User: How does this 74-residue minibinder sit on its target, a DUF4352 domain-containing protein from Actinomycetes?

Target: MSAAASAPDAPVVYADGVTLQITDVSYATETSQGPGTATGREFARLTVELTNGSSQPIDVSTSVVTVLDAEGNRLTPVYTPESGARDFSGTVDPRQTTTAVYAVAAPTDHSAPLTIVVDFDALHTSAVFRGALT

Starting binder: SIFEGMTKKEKEKVLSILEKKVEYVFKHKKVLPNDARIFTLLLIDFAEAVKEPNPNPAYLAPVETKIIKLIKRQ

The predicted pose of the binder on its target:
């Protein structure tokens, strides 16, 4: 069971008023060297926004974002400092908004559709965004 | 992080311990479907990071922290 956005730039809206949205997508190439880097490899950077329109605080600190390519393969997370990746953390009080940045190895074809899945707690089904990151 | 300086084999031992803790939780607690999915995805993230030939020194600790936090919430 999941909650799907009507378009990749449209919000996912839960019945309790919680919303998720992908507010930015950009591509970059890793230039840093050292452990955990793939110098010269392209990555996609996603900004994800969660607004707690419910009446209860939401602990988002165990959130997971999964990105699948057009073939359904998981795109490897990129977690170098250069990627700017910054996970959801803490508790989001009612009416508050928090953002996270996730980075993954870029798909070979930027025009091919991706599936982005956000799992953030026990009370909300997976939020699903489908479409090209362009 | 505690993973700096660990060998791949030592990191695999940590993964095995985490897998056993999660298995115990699944056996003895009523884990909601969304949490079960989150557990599974976190264990996959940890396992894949251990396999990387050029591992990110800062990645494993946050993933472990999420797994432990999720266990404690059960």
């Amino acid at each position: 069971m999941s909650a799907a956005a009507s378009a990749p730039d449209a919000p996912v809206v839960y019945a309790d008023g919680v919303t998720l949205q992908i507010t930015d997508v950009s591509y970059a190439t890793e230039t840093s060297q050292g452990p955990g880097t793939a110098t010269g490899r392209e990555f996609a950077r996603l900004t994800v926004e969660l607004t707690n329109g419910s009446s209860q605080p939401i602990d988002v600190s165990t959130s997971v974002v999964t990105v699948l390519d057009a073939e359904g393969n998981r795109l490897t997370p990129v977690y170098t400092p250069e990627s700017g990746a910054r996970d959801f953390s803490g508790t989001v009080d009612p009416r508050q908004t928090t953002t996270a940045v996730y980075a993954v190895a870029a798909p070979t074809d930027h025009s091919a559709p991706l599936t982005i899945v956000v799992d953030f707690d026990a009370l909300h089904t997976s939020a699903v965004f489908r479409g090209a990151l362009t | 992080s505690i993973f700096e300086g660990m060998t791949k084999k030592e990191k695999e031992k940590v993964l095995s311990i985490l897998e056993k803790k999660v298995e115990y939780v699944f056996k003895h607690k009523k884990v909601l479907p969304n949490d079960a999915r989150i557990f599974t995805l976190l264990l996959i993230d940890f396992a894949e990071a251990v396999k990387e030939p050029n591992p990110n020194p800062a990645y494993l600790a946050p993933v472990e922290t999420k797994i432990i936090k999720l266990i404690k919430r059960q």

Reply: The binder's helix 2 lies across target V64, R74 and D119 to S126. The following loop meets target P35 to T37, and helix 3 runs from target Y79 past D87 to D59. All structures and binding changes here are computed, not measured. Each variant mutates the reference, the best binder so far.

User: N34 hydrogen-bonds to the target backbone at A122 and H124, P55 grazes target P35 and G36, and R73 pairs with target D59. Does N34→H with P55→H and R73→P improve binding?

Reply: No, predicted binding is far worse, and no reliable pose emerges. Proline probably disturbs the helix end while removing a salt bridge, though any of the three could contribute.

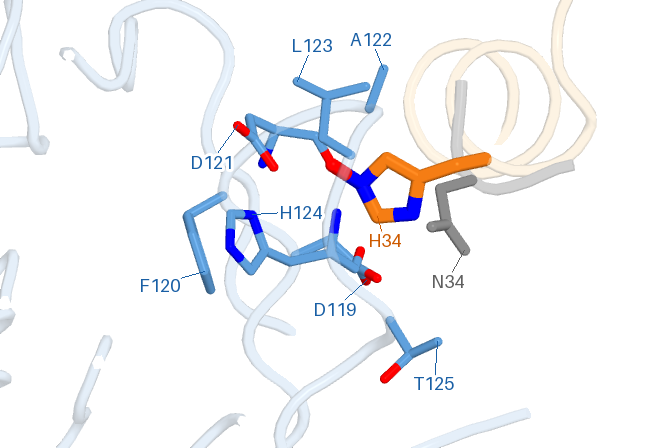
N34→H near target A122 and H124, with the old side chain gray, the new orange and target residues blue. Each close-up shows one of several predicted models, with close polar atoms joined by dashes; a bond that most other predictions lack is treated as absent in the text.

User: D35 rests on target A122, L42 on target V64, and D45 pairs with target R74. With D35→N, L42→Q and D45→N, would the binder hold more firmly?

Reply: No, much less firmly in the prediction. N35 hardly reaches target A122, Q42 hydrogen-bonds to the target backbone at T62 and S63, and N45 to target R74. Placing polar glutamine against valine may cost more than those bonds repay.

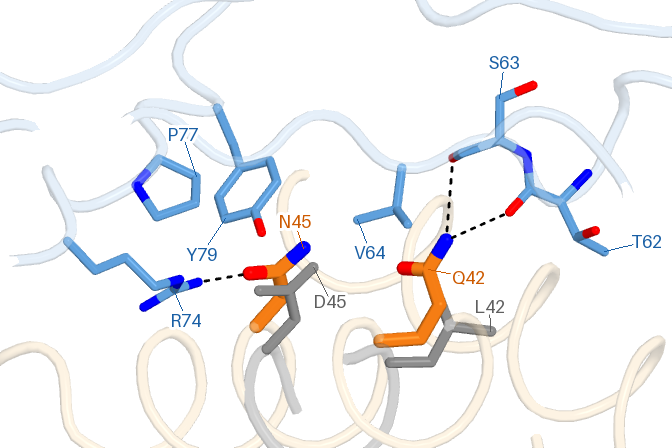
D45→N and L42→Q near target V64 and R74.

User: N56 lies against target Y79 and bonds to its backbone. If the binder carried N56→S, plus D35→A at the contact with target A122, would binding strengthen?

Reply: Yes, it is predicted to strengthen, and this becomes the reference. Both smaller residues only brush the target, while binder E48 gains contact with target R74. Removing negative charge near target D119 and D121 may help, but neither mutation is tested alone.

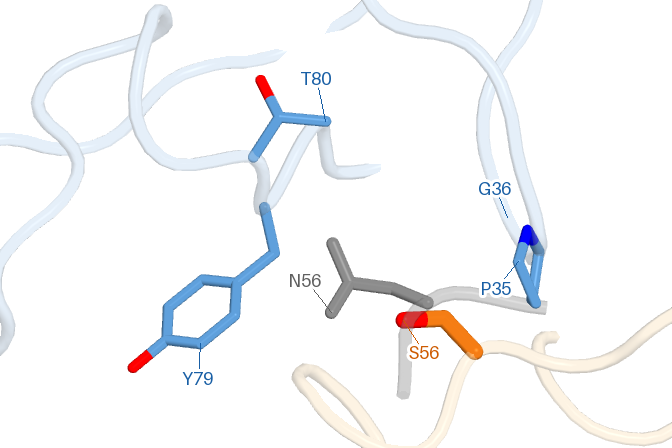
N56→S near target P35, G36 and Y79.

User: D45 pairs with target R74, while R73 engages target D59, S61 and T62. True or false: D45→N with R73→K would outperform the reference.

Reply: False, they are expected to tie, so the reference stays. N45 hydrogen-bonds to target R74, and K73 keeps only the salt bridge to target D59. Those remaining links apparently suffice.

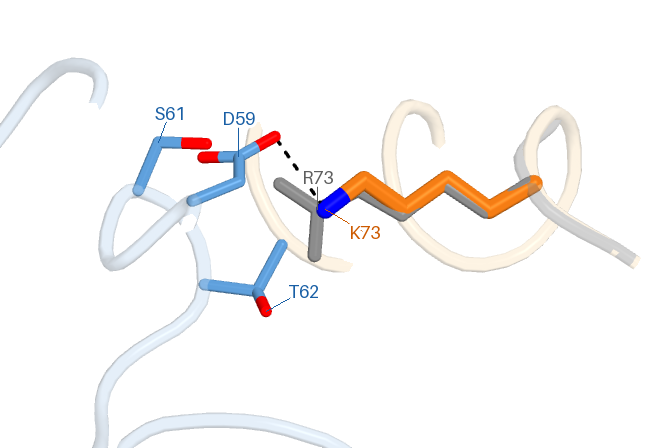
R73→K near target D59, S61 and T62.

User: Y59 lies against target P77 and Y79, and L70 skims target T62. Does Y59→F with L70→E improve binding?

Reply: No, modelled binding is far worse, with no dependable placement. Losing the hydroxyl may matter, as may adding a carboxylate on a helix that faces acidic target residues.

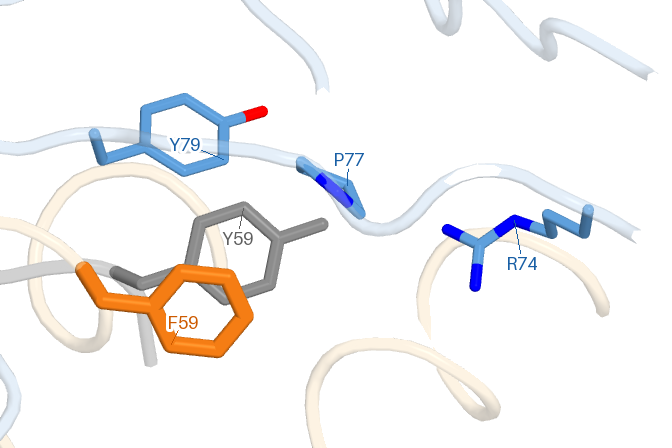
Y59→F near target P77 and Y79.

User: N34 bonds to target A122 and H124, and P57 touches target P35. Does N34→T with P57→Q improve binding?

Reply: No, it is predicted to be far worse. T34 keeps the bond to target A122 but loses H124, and Q57 contacts target G36 instead. Binder Y59 loses target P77 and binder P62 loses target Y79, suggesting that helix 3 sits less snugly.

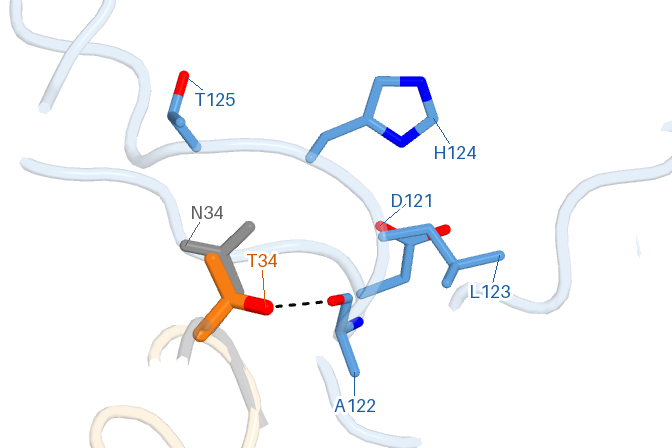
N34→T near target A122 and H124.

User: A35 grazes target A122, S56 grazes target P35 and G36, and K69 bonds to target S61. With A35→L, S56→L and K69→R, would the hold be firmer?

Reply: No, the expected hold is much weaker, and the pose is uncertain. All three side chains grow, so crowding is plausible.

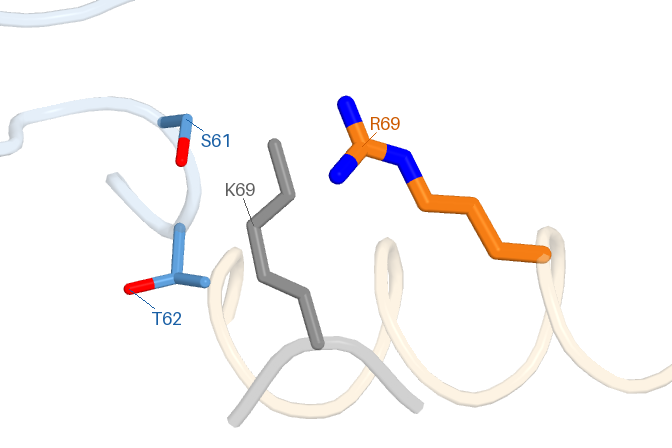
K69→R near target S61 and T62, overlaid on the reference pose.

User: I38 contacts target D119 and D121, and L41 contacts target V64 and D119. If the binder carried I38→P and L41→M, would binding strengthen?

Reply: No, it is predicted to weaken sharply, leaving no convincing complex. Proline lacks the backbone NH that a helix needs, so it probably distorts helix 2 where it meets the target.

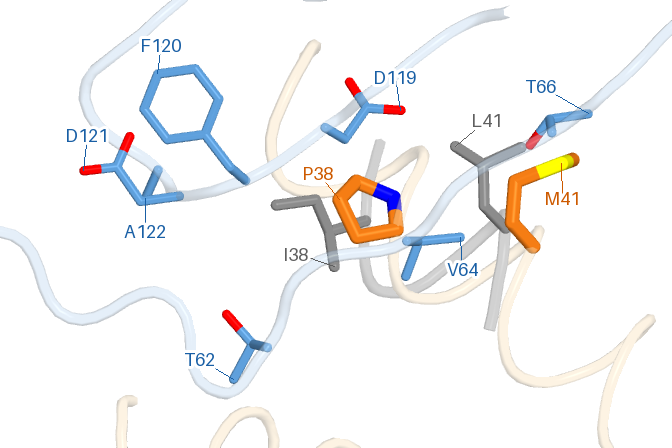
I38→P and L41→M near target V64, D119 and D121.

User: A58 brushes target Y79, P62 rests against it, and E64 makes no lasting contact. True or false: A58→V, P62→I and E64→H together would outperform the reference.

Reply: True, this variant is predicted to bind better and becomes the reference. I62 still meets target Y79, while V58 and H64 have no steady partner. Binder N54 gains bonds to the target backbone at G34 and T37, and binder P55 at G36. Replacing a proline inside helix 3 may settle the helix and adjoining loop, though the credit cannot be divided.

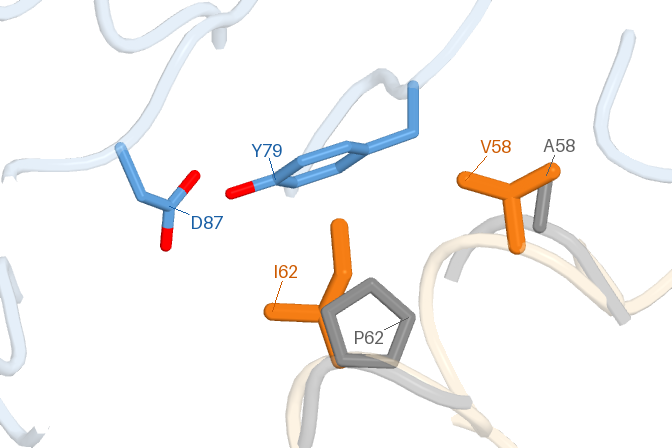
P62→I and A58→V near target Y79 and D87.

User: N54 bonds to target G34, G36 and T37, K69 to target S61, and R73 pairs with target D59. Estimate whether N54→Y, K69→R and R73→K together improve, impair or maintain binding.

Reply: They likely impair it greatly, with no trustworthy pose predicted. Since R73→K is tolerated in an earlier variant, suspicion falls on the bulky tyrosine or the longer arginine.

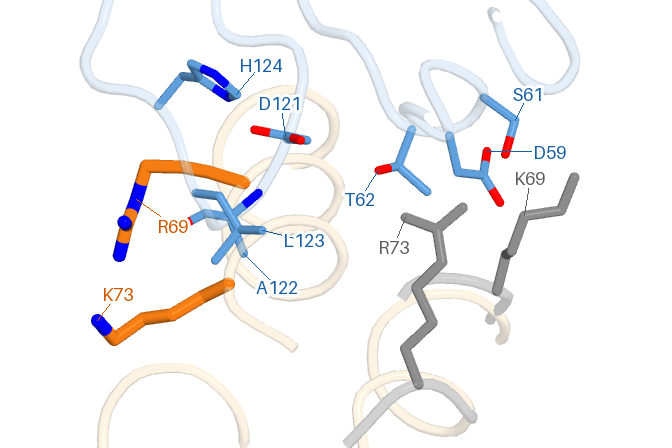
K69→R and R73→K near target D59, S61 and T62, overlaid on the reference pose.

User: D45 pairs with target R74, S56 skims target P35, G36 and Y79, and Y59 covers target P77 and Y79. Does D45→S with S56→L and Y59→M improve binding?

Reply: No, computed binding is far worse, and the binder finds no clear position. Serine may fall short of the arginine, and methionine may fit the target's rings less well than tyrosine.

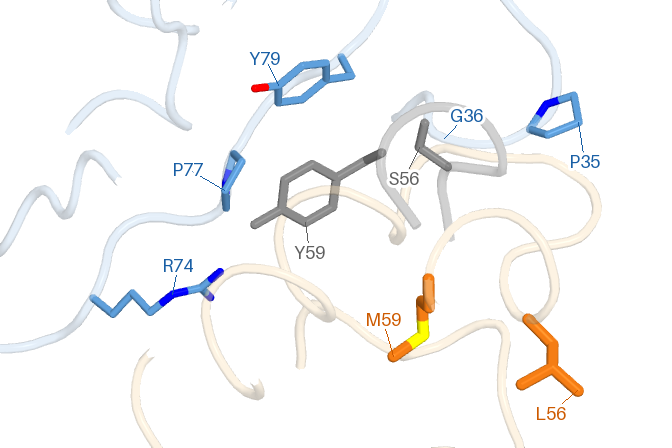
Y59→M and S56→L near target G36, P77 and Y79, overlaid on the reference pose.

User: R37 forms a salt bridge with target D119 and bonds to target S126, while N54 holds the target's G34 to T37 loop. With R37→Q and N54→A, would the binder hold more firmly?

Reply: No, far less firmly by prediction, without a settled pose. Glutamine lacks the charge and alanine the amide, so two separate anchors probably weaken together.

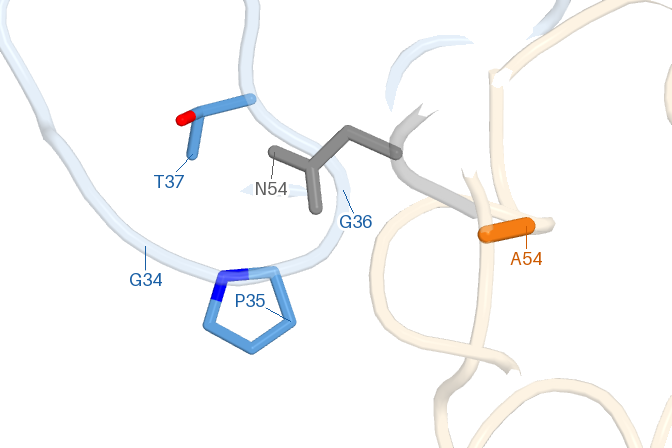
N54→A near target G34 to T37, overlaid on the reference pose.

User: N34 bonds to target A122 and H124, and P55's backbone to target G36. If the binder carried N34→L and P55→Y, would binding get stronger?

Reply: No, it is expected to weaken greatly, and placement is unreliable. Leucine's side chain cannot hydrogen-bond, and losing proline may loosen the binder's loop.

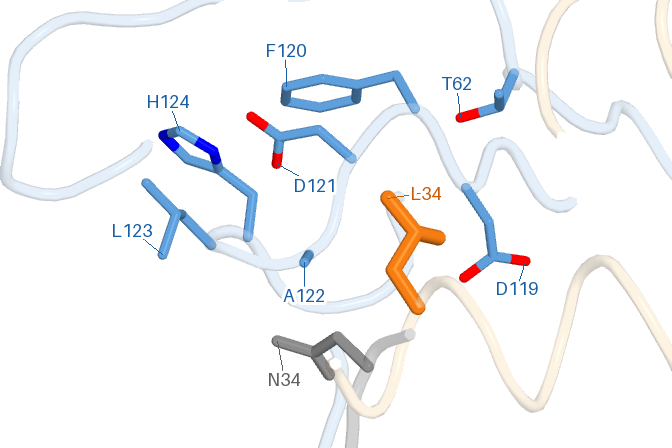
N34→L near target A122 and H124, overlaid on the reference pose.

User: D45 pairs with target R74, and N54 bonds to the target backbone around G36. True or false: D45→Y with N54→D would outperform the reference.

Reply: False, it is predicted to underperform badly, with no credible pose. Aspartate resembles asparagine in shape but lacks its side-chain hydrogen-bond donor, which may matter here. Tyrosine also removes the salt bridge and adds bulk.

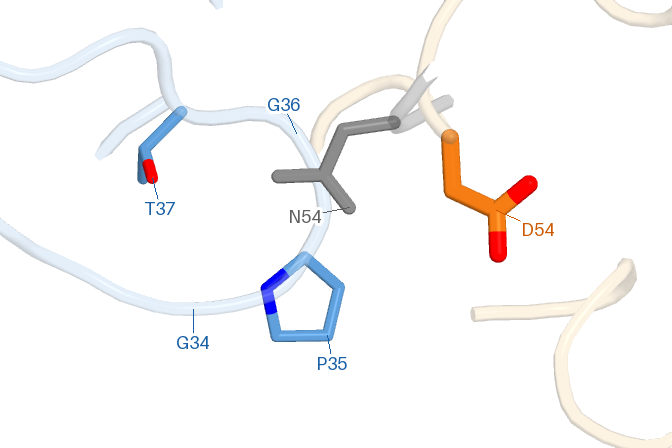
N54→D near target G34 to T37, overlaid on the reference pose.

User: R37 pairs with target D119, N54 holds the target loop around G36, and R73 pairs with target D59. Estimate the effect of R37→A, N54→D and R73→K together.

Reply: They likely impair binding severely, and the predicted complex is uncertain. The lost charge at 37 and altered loop chemistry at 54 seem likelier causes than the lysine.

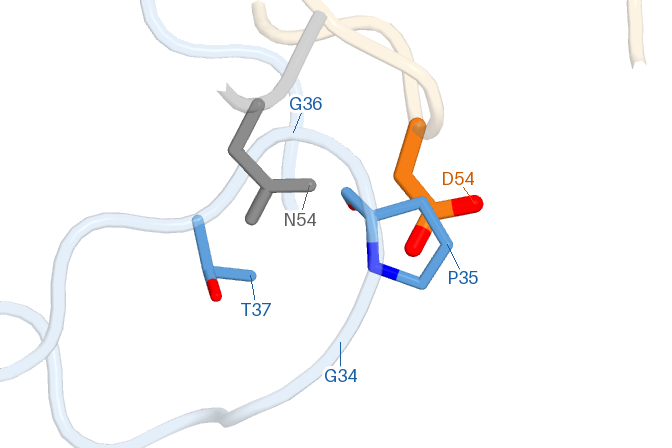
N54→D beside target P35 and G36, overlaid on the reference pose.

User: K66 pairs with target D87 and bonds to the target backbone at S63. N54 holds the target loop, and Y59 covers target P77 and Y79. Does N54→L with Y59→I and K66→H improve binding?

Reply: No, predicted binding is far worse, with no well-defined pose. An amide, an aromatic ring and a dependable positive charge all leave their sites, and each loss could contribute.

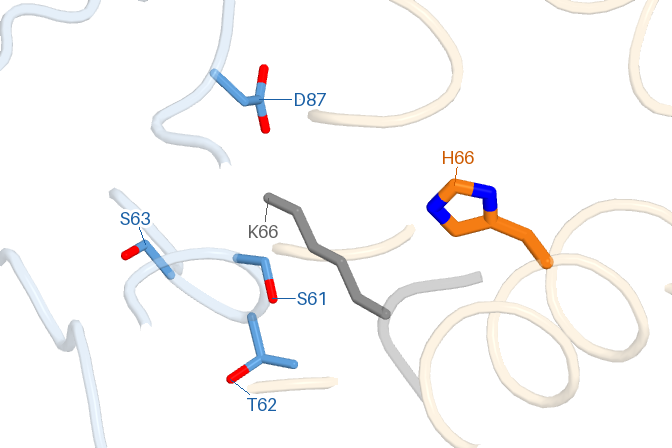
K66→H near target S63 and D87, overlaid on the reference pose.

User: D45 pairs with target R74, and S56 lightly touches target P35, G36 and Y79. With D45→N and S56→N, would the hold be firmer?

Reply: No, it is modelled as about equally firm, so the reference stays. N45 hydrogen-bonds to target R74. N56 touches target G36 and regains its bond to target Y79, while binder N54 loses its bond to target T37. These changes may cancel.

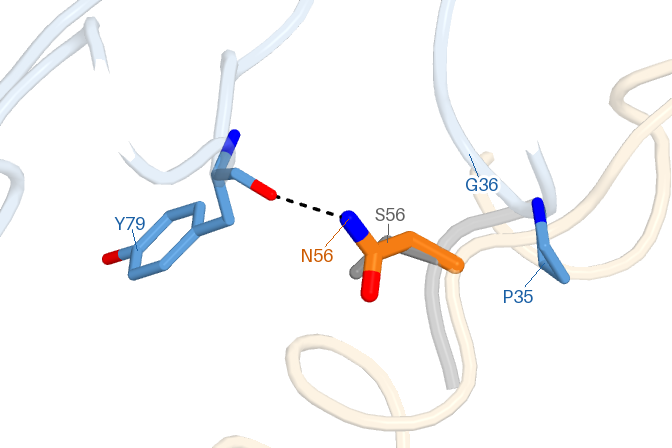
S56→N near target P35, G36 and Y79.

User: L32 grazes target A122 and L123, and K66 engages target T62, S63 and D87. If the binder carried L32→I and K66→T, would binding strengthen?

Reply: No, it is predicted to weaken greatly. Neither new residue keeps steady contact, and the binder shifts, its R37 losing packing against target D119 and its L41 against target V64 and D119. Threonine is probably too short to replace lysine's anchoring, and it lacks the charge.

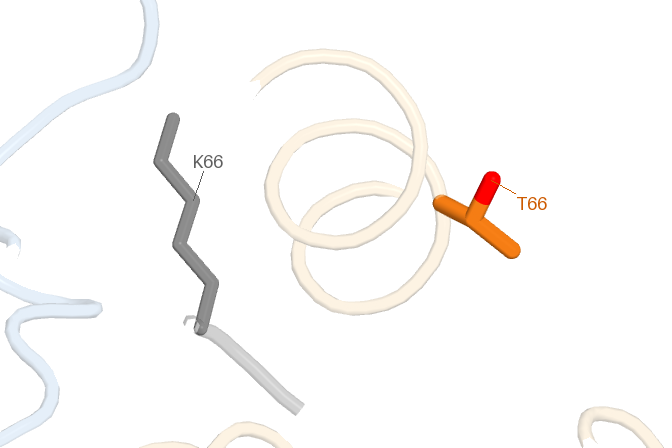
K66→T with the old binder overlaid on the new pose and no target residue close enough to draw.

User: P55's backbone bonds to target G36, and Y59 rests on target P77 and Y79. True or false: P55→M with Y59→V would outperform the reference.

Reply: False, it is expected to fall far short, with no reliable arrangement. Methionine may leave the loop too flexible, and valine may be too small to span both target rings.

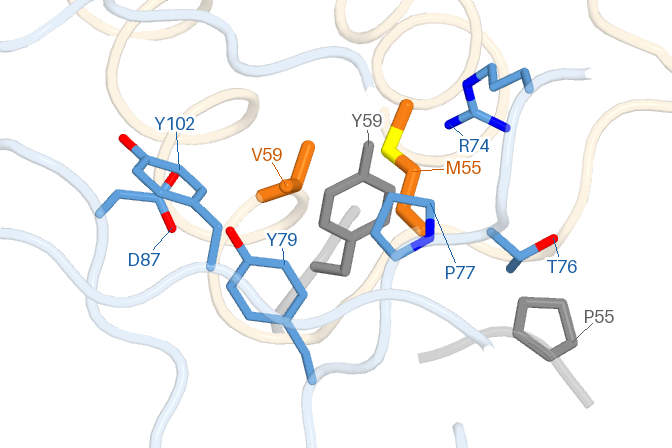
Y59→V and P55→M with target P77 and Y79, overlaid on the reference pose.

User: Which design is best overall, and what does this target want from a binder?

Reply: The best carries D35→A, N56→S, A58→V, P62→I and E64→H. It is predicted to bind better than the start, with a confidently modelled interface.

Final binder: SIFEGMTKKEKEKVLSILEKKVEYVFKHKKVLPNAARIFTLLLIDFAEAVKEPNPSPVYLAIVHTKIIKLIKRQ

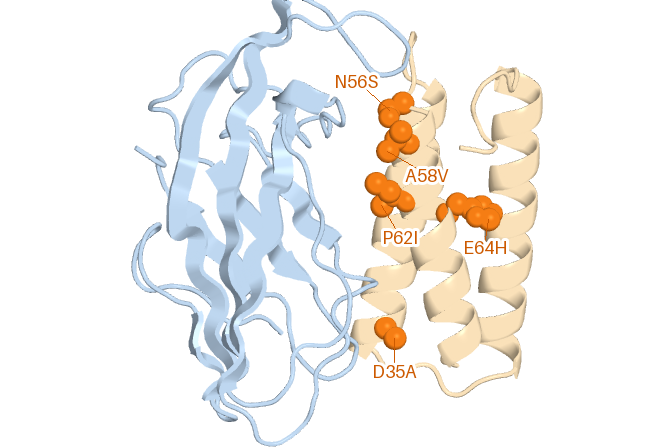
The final complex, with the target pale blue, the binder pale orange and changed side chains as orange spheres.

The predictions favor positive binder residues opposite the target's aspartates: R37 at D119, K66 at D87, and arginine or lysine at 73 facing D59. They favor binder N34 and N54 for bonding to target loop backbones, and K69 against target S61. Packing comes from binder I38 against target D119 and D121, L41 and L42 over target V64, and Y59 and I62 around target Y79. Binder position 45 accepts aspartate or asparagine opposite target R74, and small side chains suit 35 and 56.

They disfavor variants that add helical prolines, replace binder P55, P57 or Y59, make L42 polar, or strip the anchoring amides and positive charges. Because the mutations all come in groups, each single-position preference remains an inference.